Biochemist: How does the starting minibinder sit on our target, a hemerythrin-like domain-containing protein from Helicobacter?

Target: MLPSWSKELSVHNEAIDEQHKKLFEIAGRAYALTNKKATKEEIITILRELLNYTQEHFKDEEAYMESIYYPRLIQHKERHREIIRDMTSAVMQIRNVDDLKEQLAVIAKKWLLEHIIREDMQIEKFRRSTCQITPQETKVKNIVEESKVQYTCNCQGKVHLVPLELHNKIQKENVIFNCKTCKGRIKLLEQ

Starting design: QRPRDFFRSGRYRRFLRRLRRRVRRRFPDWRPEDREFFVEFLAIFAEFAELLGFDFFSFFFLQ

The two are predicted to dock like this:
Amino acid sequence: MLPSWSKELSVHNEAIDEQHKKLFEIAGRAYALTNKKATKEEIITILRELLNYTQEHFKDEEAYMESIYYPRLIQHKERHREIIRDMTSAVMQIRNVDDLKEQLAVIAKKWLLEHIIREDMQIEKFRRSTCQITPQETKVKNIVEESKVQYTCNCQGKVHLVPLELHNKIQKENVIFNCKTCKGRIKLLEQ
Amino acid sequence: QRPRDFFRSGRYRRFLRRLRRRVRRRFPDWRPEDREFFVEFLAIFAEFAELLGFDFFSFFFLQ
């Protein structure tokens, strides 16, 4: 049984949410093909739709992650590449042409929907933690002594002030942030 | 060059020939129409993968 898109899966980005909704719909159509005699044309149509929306989704999602300074951007991009490799391997392991509709449903469920539910939702989790820090909430936390840590990049003289909580994520989880100007990785400023 | 130019180029035609050859060797007992359908399926994957920077050709033929 395939999961359905619901408001709990929103990443609060209208374009990405619409892409997610469409991918859930296409996966449902792929699954429905396994319960009937499917034509070659039906299989190809769903494959093209699934892959076209996946391409758009990976591109837009990677841009979104960059725009919100998602700390696991590089790792998430690598997951996208791993998904493509795993899809290719699964298709190459078929033993008869009739298995293609089954592999299409597996591809849609295993890699695209489970990726959205498990891995893309980590992006929303990060966004929520960042959105809890407002100017007024920052002032309240500054009263309780929130610290900033200095990071640098390849820009001469530029210093990034990184909240301690985010600094700890960078160090503990080995996540990478990039400067918006030079696109280089920010590094802890050492004295 | 745009991605469509690649898919109309001599490289694409050579890719399709190699793909058909590999499918014929791997599935000699399949009907010709089934092999051609699978080639079409794989070509769609390859287009998608190449547009995303994944070297499908190297991966497919080295497996």

Structural biologist: Its third helix lays F37, F38, F41, I44, F45 and F48 along a largely hydrophobic, helical face of the target. At one end, binder D34 pairs with target K40; the binder's fourth helix rests on target R85, T88 and M92. All structures and outcomes here are computed predictions about the interface, not measurements.

Biochemist: What is the expected outcome of D34P+F48L+F54V+F56Q relative to the start?

Structural biologist: Binding is likely much impaired, and the mutant has no reliable placement. Proline removes the charge that pairs with target K40 and may distort the helix, while the other edits strip rings from target L51, I84 and T88.

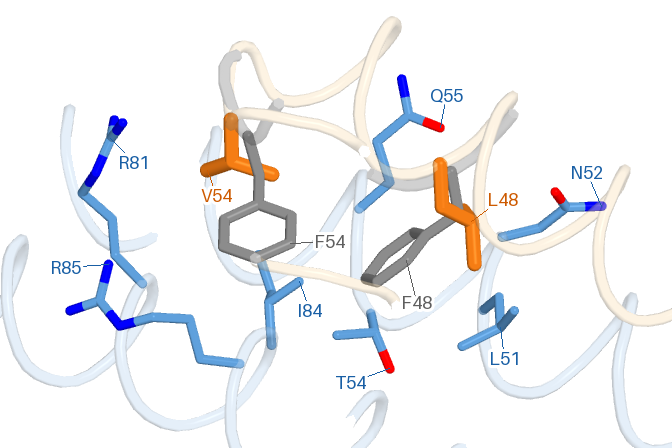
F48L and F54V, laid onto the earlier pose near target L51, I84 and R85, with old side chains gray, new ones orange and target residues blue. Dashes in these pictures mark polar contacts in a single prediction; the text goes by what most predictions agree on, which may be fewer bonds.

Biochemist: Is F37Q+I44E+F48R likely to gain or lose affinity?

Structural biologist: Likely to lose a great deal. No convincing complex emerges. The original side chains cover target I43, I44, L47 and L51, where burying polar or charged groups is probably costly.

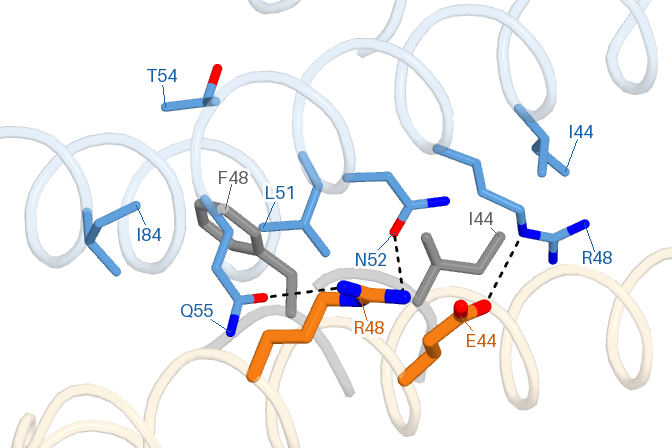
F48R and I44E near target I44, R48, L51 and Q55.

Biochemist: Does F37M+F41M+I44V weaken binding?

Structural biologist: Yes, severely in the prediction, and the pose is uncertain. All three stay hydrophobic, so greasiness alone seems insufficient. Flexible methionines and a shorter valine may fit poorly around target I43, L47 and L100.

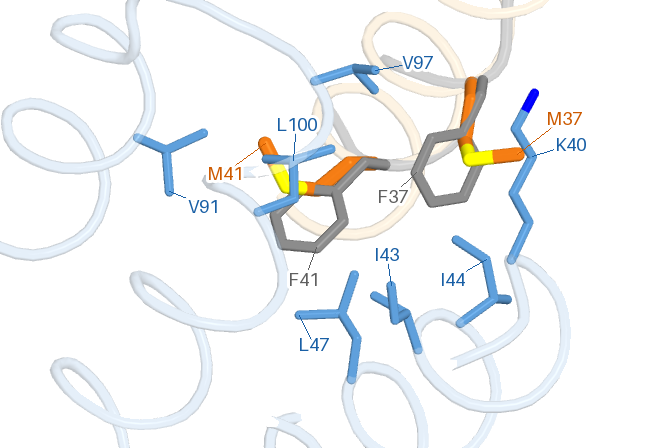
F41M and F37M, laid onto the earlier pose near target I43, L47 and L100.

Biochemist: Tell me plainly whether R22L+F37S+F45V helps or harms.

Structural biologist: It harms predicted binding badly, leaving no trustworthy pose. Binder R22 only grazes target M92, so I suspect the lost rings: F37 against target I43 and V97, and F45 against target M87 and V91.

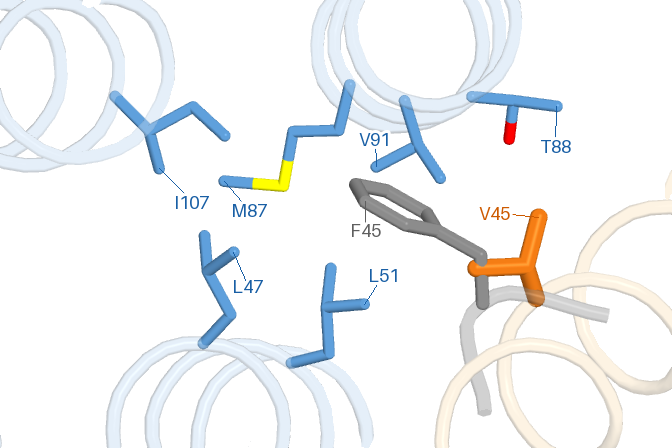
F45V near target L47, M87 and V91.

Biochemist: How should F37V+I44Y+F45V+Q63I compare with the running best?

Structural biologist: Likely far weaker, with no dependable placement. The valines shrink two well-packed side chains and suit helices poorly, while tyrosine may crowd target L47 and R48. Binder Q63 has only a glancing contact with target M92 to lose.

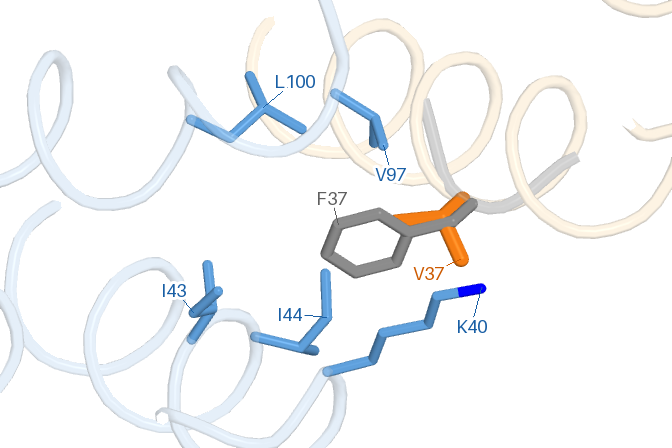
F37V, laid onto the earlier pose near target I43, V97 and L100.

Biochemist: Would F41Y+F48E+F56L gain or lose affinity?

Structural biologist: It would probably lose heavily. The pose is unresolved, but the edits could bury a hydroxyl near target L47 and V91, put a charge beside target L51, and reduce coverage of target T88.

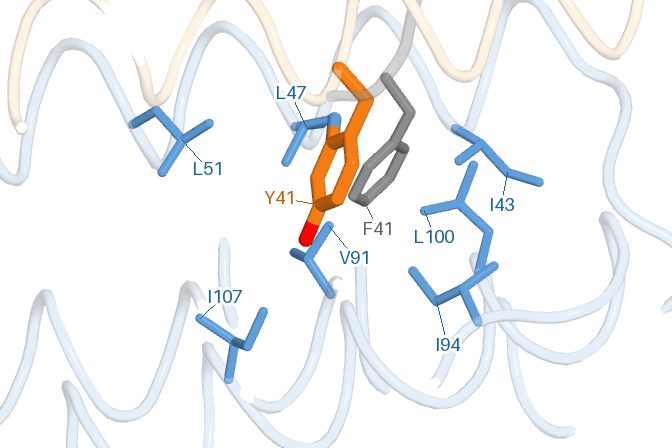
F41Y near target L47, V91 and L100.

Biochemist: Does F41Y+I44M+F48P+F54W weaken binding?

Structural biologist: Yes, the predicted loss is large, with no credible pose. Proline removes the ring lying on target L51 and I84 and may kink the binder's main helix, though any of the other edits could contribute.

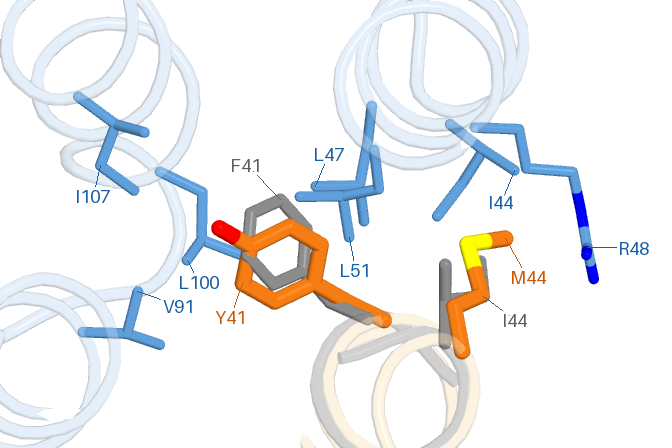
F41Y and I44M, laid onto the earlier pose near target L47, R48 and V91.

Biochemist: Does E33D+F45L+F59Y+F60Y help or harm?

Structural biologist: It helps predicted binding and becomes the running best. Binder D33 forms a salt bridge with target K40, which E33 hardly reaches. Binder L45 keeps target L51, M87 and V91 but gives up L47 and I107; binder F41 now reaches that I107, suggesting leucine leaves it room.

Binder Y59 keeps target R85 but loses T88, and binder Y60 stays on target M92. Elsewhere, binder R26 gains a hydrogen bond to the backbone of target I94. No single edit can take the credit.

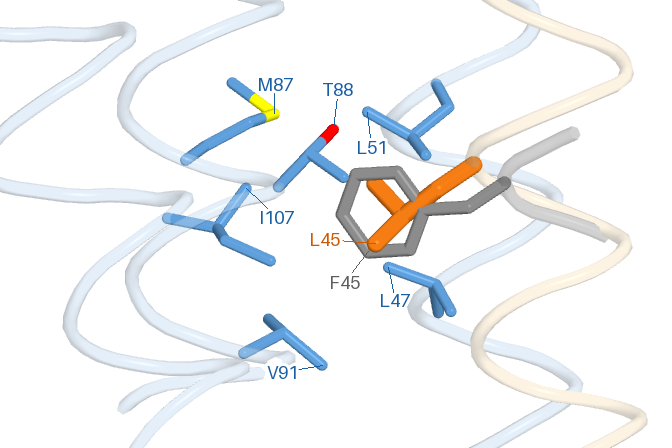
F45L near target L51, M87, V91 and I107.

Biochemist: With those edits carried forward, what is expected of F38Y+F41W+L52M?

Structural biologist: Likely improved binding, making this the new running best. Binder Y38 keeps the packing on target I94 and L100 and adds a hydrogen bond to the backbone of target V91. The larger W41 trades target I43 and I44 for Q103 and L104, retaining L47, V91, L100 and I107.

Binder M52 adds target K59 to leucine's contacts, and binder E40 replaces binder E47 as the partner of target R48. Fuller packing and a satisfied hydroxyl plausibly contribute together.

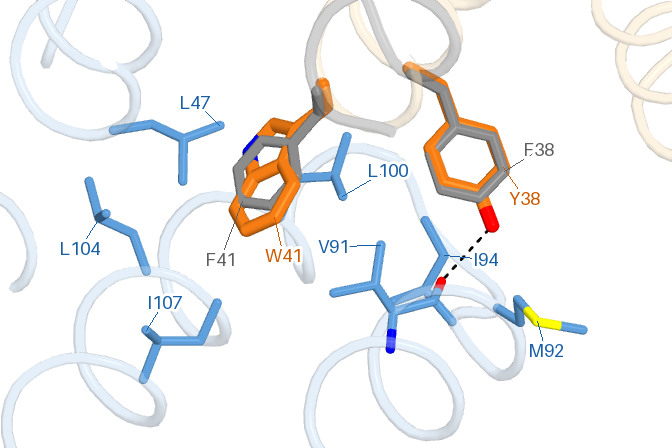
F41W and F38Y near target V91, I94, L100 and L104.

Biochemist: From there, is F37L+L51V+Y59E+Q63R likely to gain or lose affinity?

Structural biologist: Likely to lose a lot. Binder L37 misses target I43 and V97, and binder D33 and D34 lose their salt bridges to target K40, although binder E40 gains one. Binder V51 keeps target Q55, but E59 leaves target R85 and T88 and, like R63, merely brushes target M92. Thinner packing in two separate regions may explain the drop.

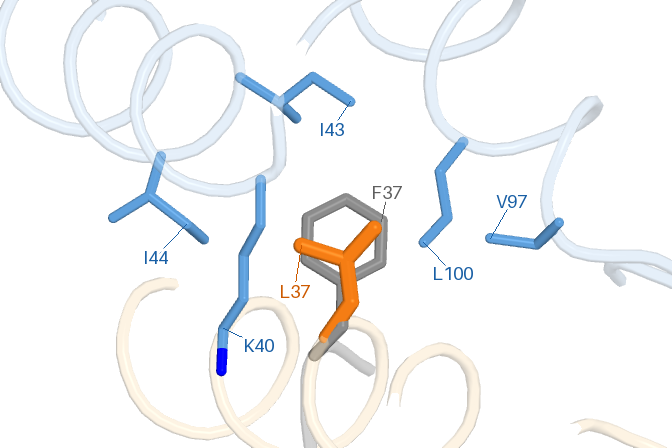
F37L near target K40, I43 and V97.

Biochemist: Does D34W+M52S+F54Y+Y60W weaken binding?

Structural biologist: Yes, it is predicted to. Binder W34 lies against target K40 but cannot pair with its charge. Little S52 loses target F58 and K59, and W60 comes off target M92. Binder Y54 preserves the contacts with target I84 and R85, so the other edits look more suspect.

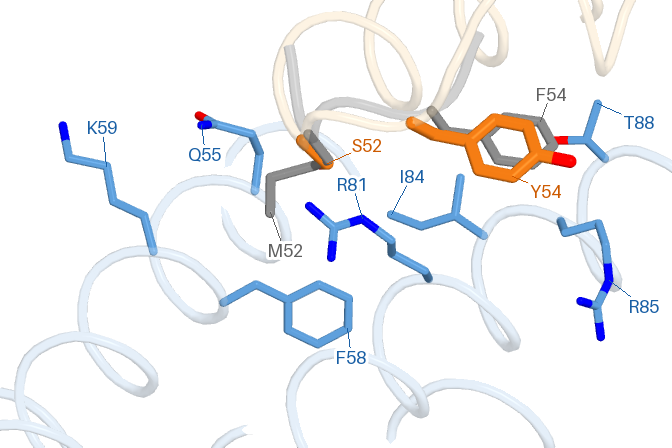
M52S and F54Y near target F58, K59, I84 and R85.

Biochemist: Plainly, does E40W+F48Y+Y60L help or harm?

Structural biologist: It harms modelled binding. Binder W40 keeps target I44 but forfeits the salt bridge to target R48. Binder Y48 and L60 retain their predecessors' partners, yet binder F54 slips off target I84, and Y59 off target R85 and T88. Both the lost pairing and the looser packing could matter.

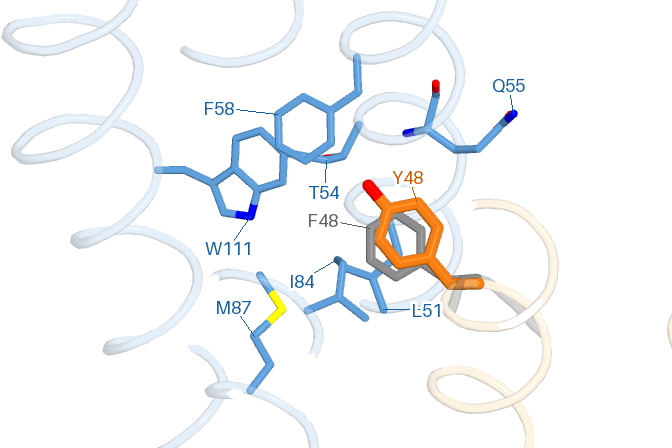
F48Y near target L51, T54, Q55 and I84.

Biochemist: What is expected of P3M+F27H+Y38L relative to the running best?

Structural biologist: Likely comparable binding, so the running best stands. Binder position 3 makes no lasting contact either way, and H27 leaves target R95. Binder L38 still covers target I94 and L100 without tyrosine's hydrogen bond, suggesting that bond is dispensable here. The bridge from binder E40 to target R48 also goes, at no evident net cost.

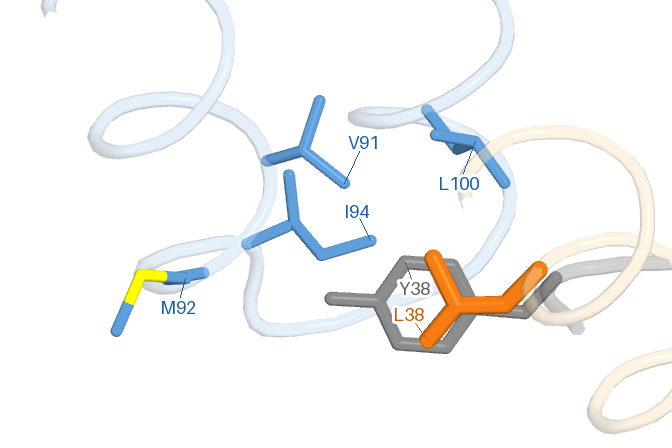
Y38L near target V91, I94 and L100.

Biochemist: Should F27H+Y38F+L45F+Y59F gain or lose affinity?

Structural biologist: It is likely to lose affinity. Binder H27 again leaves target R95, F38 lacks the hydrogen bond, and F59 keeps tyrosine's contacts. Binder F45 trades target V91 for L51, while binder R31 approaches the like-charged target K40. The previous mutant tolerates similar losses at 27 and 38, so I suspect the bulk at 45 or that repulsion, though neither is isolated.

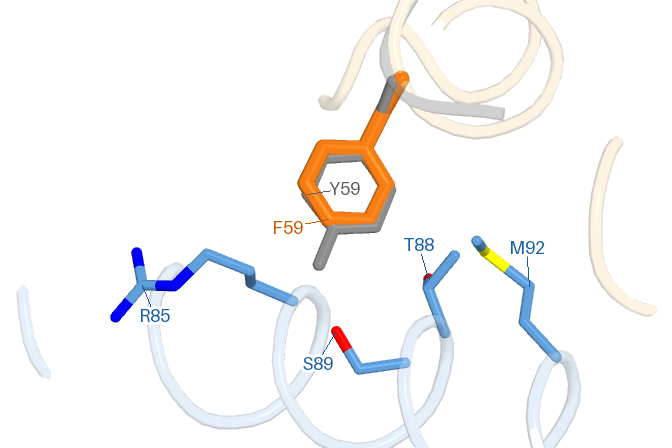
Y59F near target R85, T88 and M92.

Biochemist: Does Y38Q+E40D+L45K+F56W weaken binding?

Structural biologist: Yes, a steep loss is predicted, and the mutant cannot be placed reliably. Lysine would bring a charge to where leucine meets target M87 and V91, and glutamine would offer little to target I94 and L100. The shorter acid at 40 and larger ring at 56 are harder to judge.

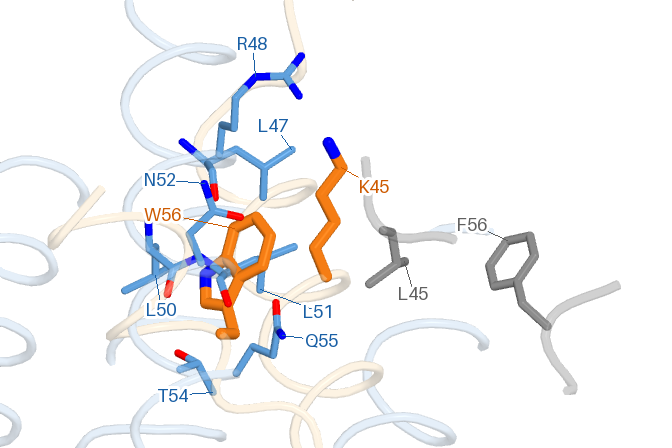
L45K and F56W, laid onto the earlier pose, with target L47, R48, L51 and Q55.

Biochemist: Does F37L+F48M+M52L help or harm?

Structural biologist: It harms predicted binding greatly. Binder L37 loses target K40, I43 and V97. Binder L52 loses target Q55 and K59, though its backbone bonds to target R81. Binder M48 touches the same residues as phenylalanine, but may cover them less well than a flat ring.

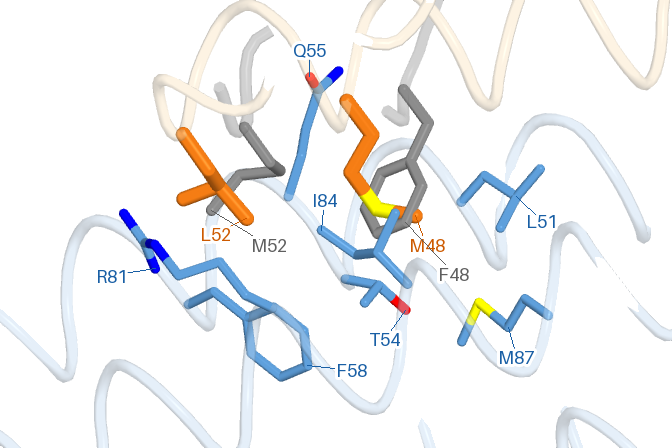
F48M and M52L near target L51, Q55, F58 and I84.

Biochemist: How is R26V+F37L+F48M expected to fare?

Structural biologist: Likely far worse than the running best. Binder V26 loses arginine's hydrogen bonds to the target backbone at M92 and I94. Binder M48 again keeps its neighbours, while L37 again misses target I43 and V97. That recurring gap implicates F37L, although it never appears alone.

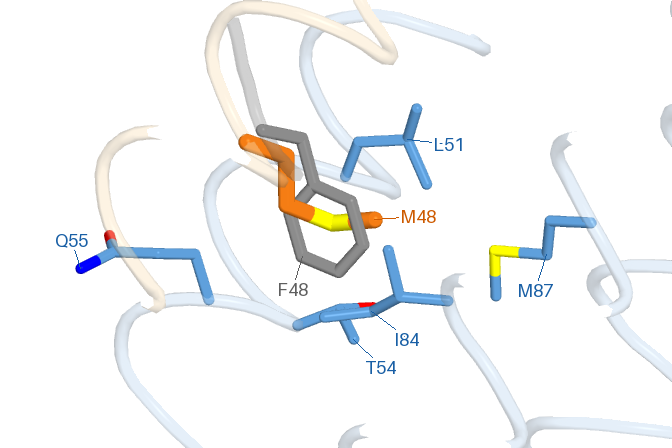
F48M near target L51, T54, Q55 and I84.

Biochemist: Which design is best overall?

Structural biologist: The one combining E33D+F45L+F59Y+F60Y with F38Y+F41W+L52M. It is predicted to bind far better than the start, with a confidently modelled interface.

Final design: QRPRDFFRSGRYRRFLRRLRRRVRRRFPDWRPDDREFYVEWLAILAEFAELMGFDFFSYYFLQ

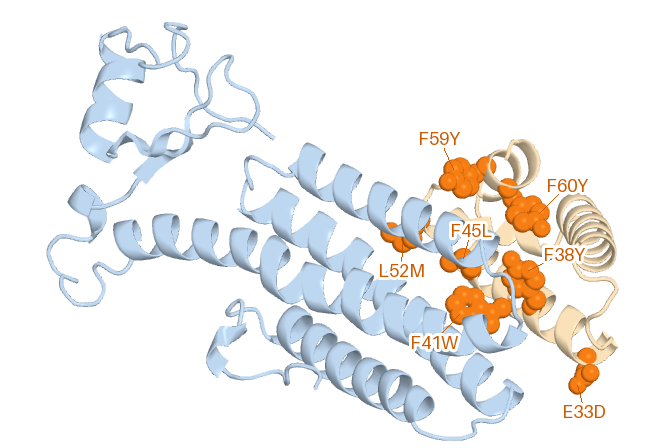
The whole final complex, with the target pale blue, the binder pale orange and side chains that differ from the start as orange spheres.

Biochemist: So what does this target want from a binder?

Structural biologist: The predictions favor a helix with closely fitted hydrophobic side chains: phenylalanine at 37 over target I43 and V97, tryptophan at 41 reaching target L104, isoleucine at 44, a compact leucine at 45, phenylalanine at 48 and a long methionine at 52. Position 38 appears to accept tyrosine or leucine.

Around that core, they favor acids at binder 33 and 34 facing target K40, arginine at 26 reaching the target backbone, and aromatics at 54, 56, 59 and 60 along target I84 to M92. They disfavor smaller residues at 37, charged or small polar side chains in the core, and proline in the main helix. Because the edits come in groups, each single-position preference remains an inference.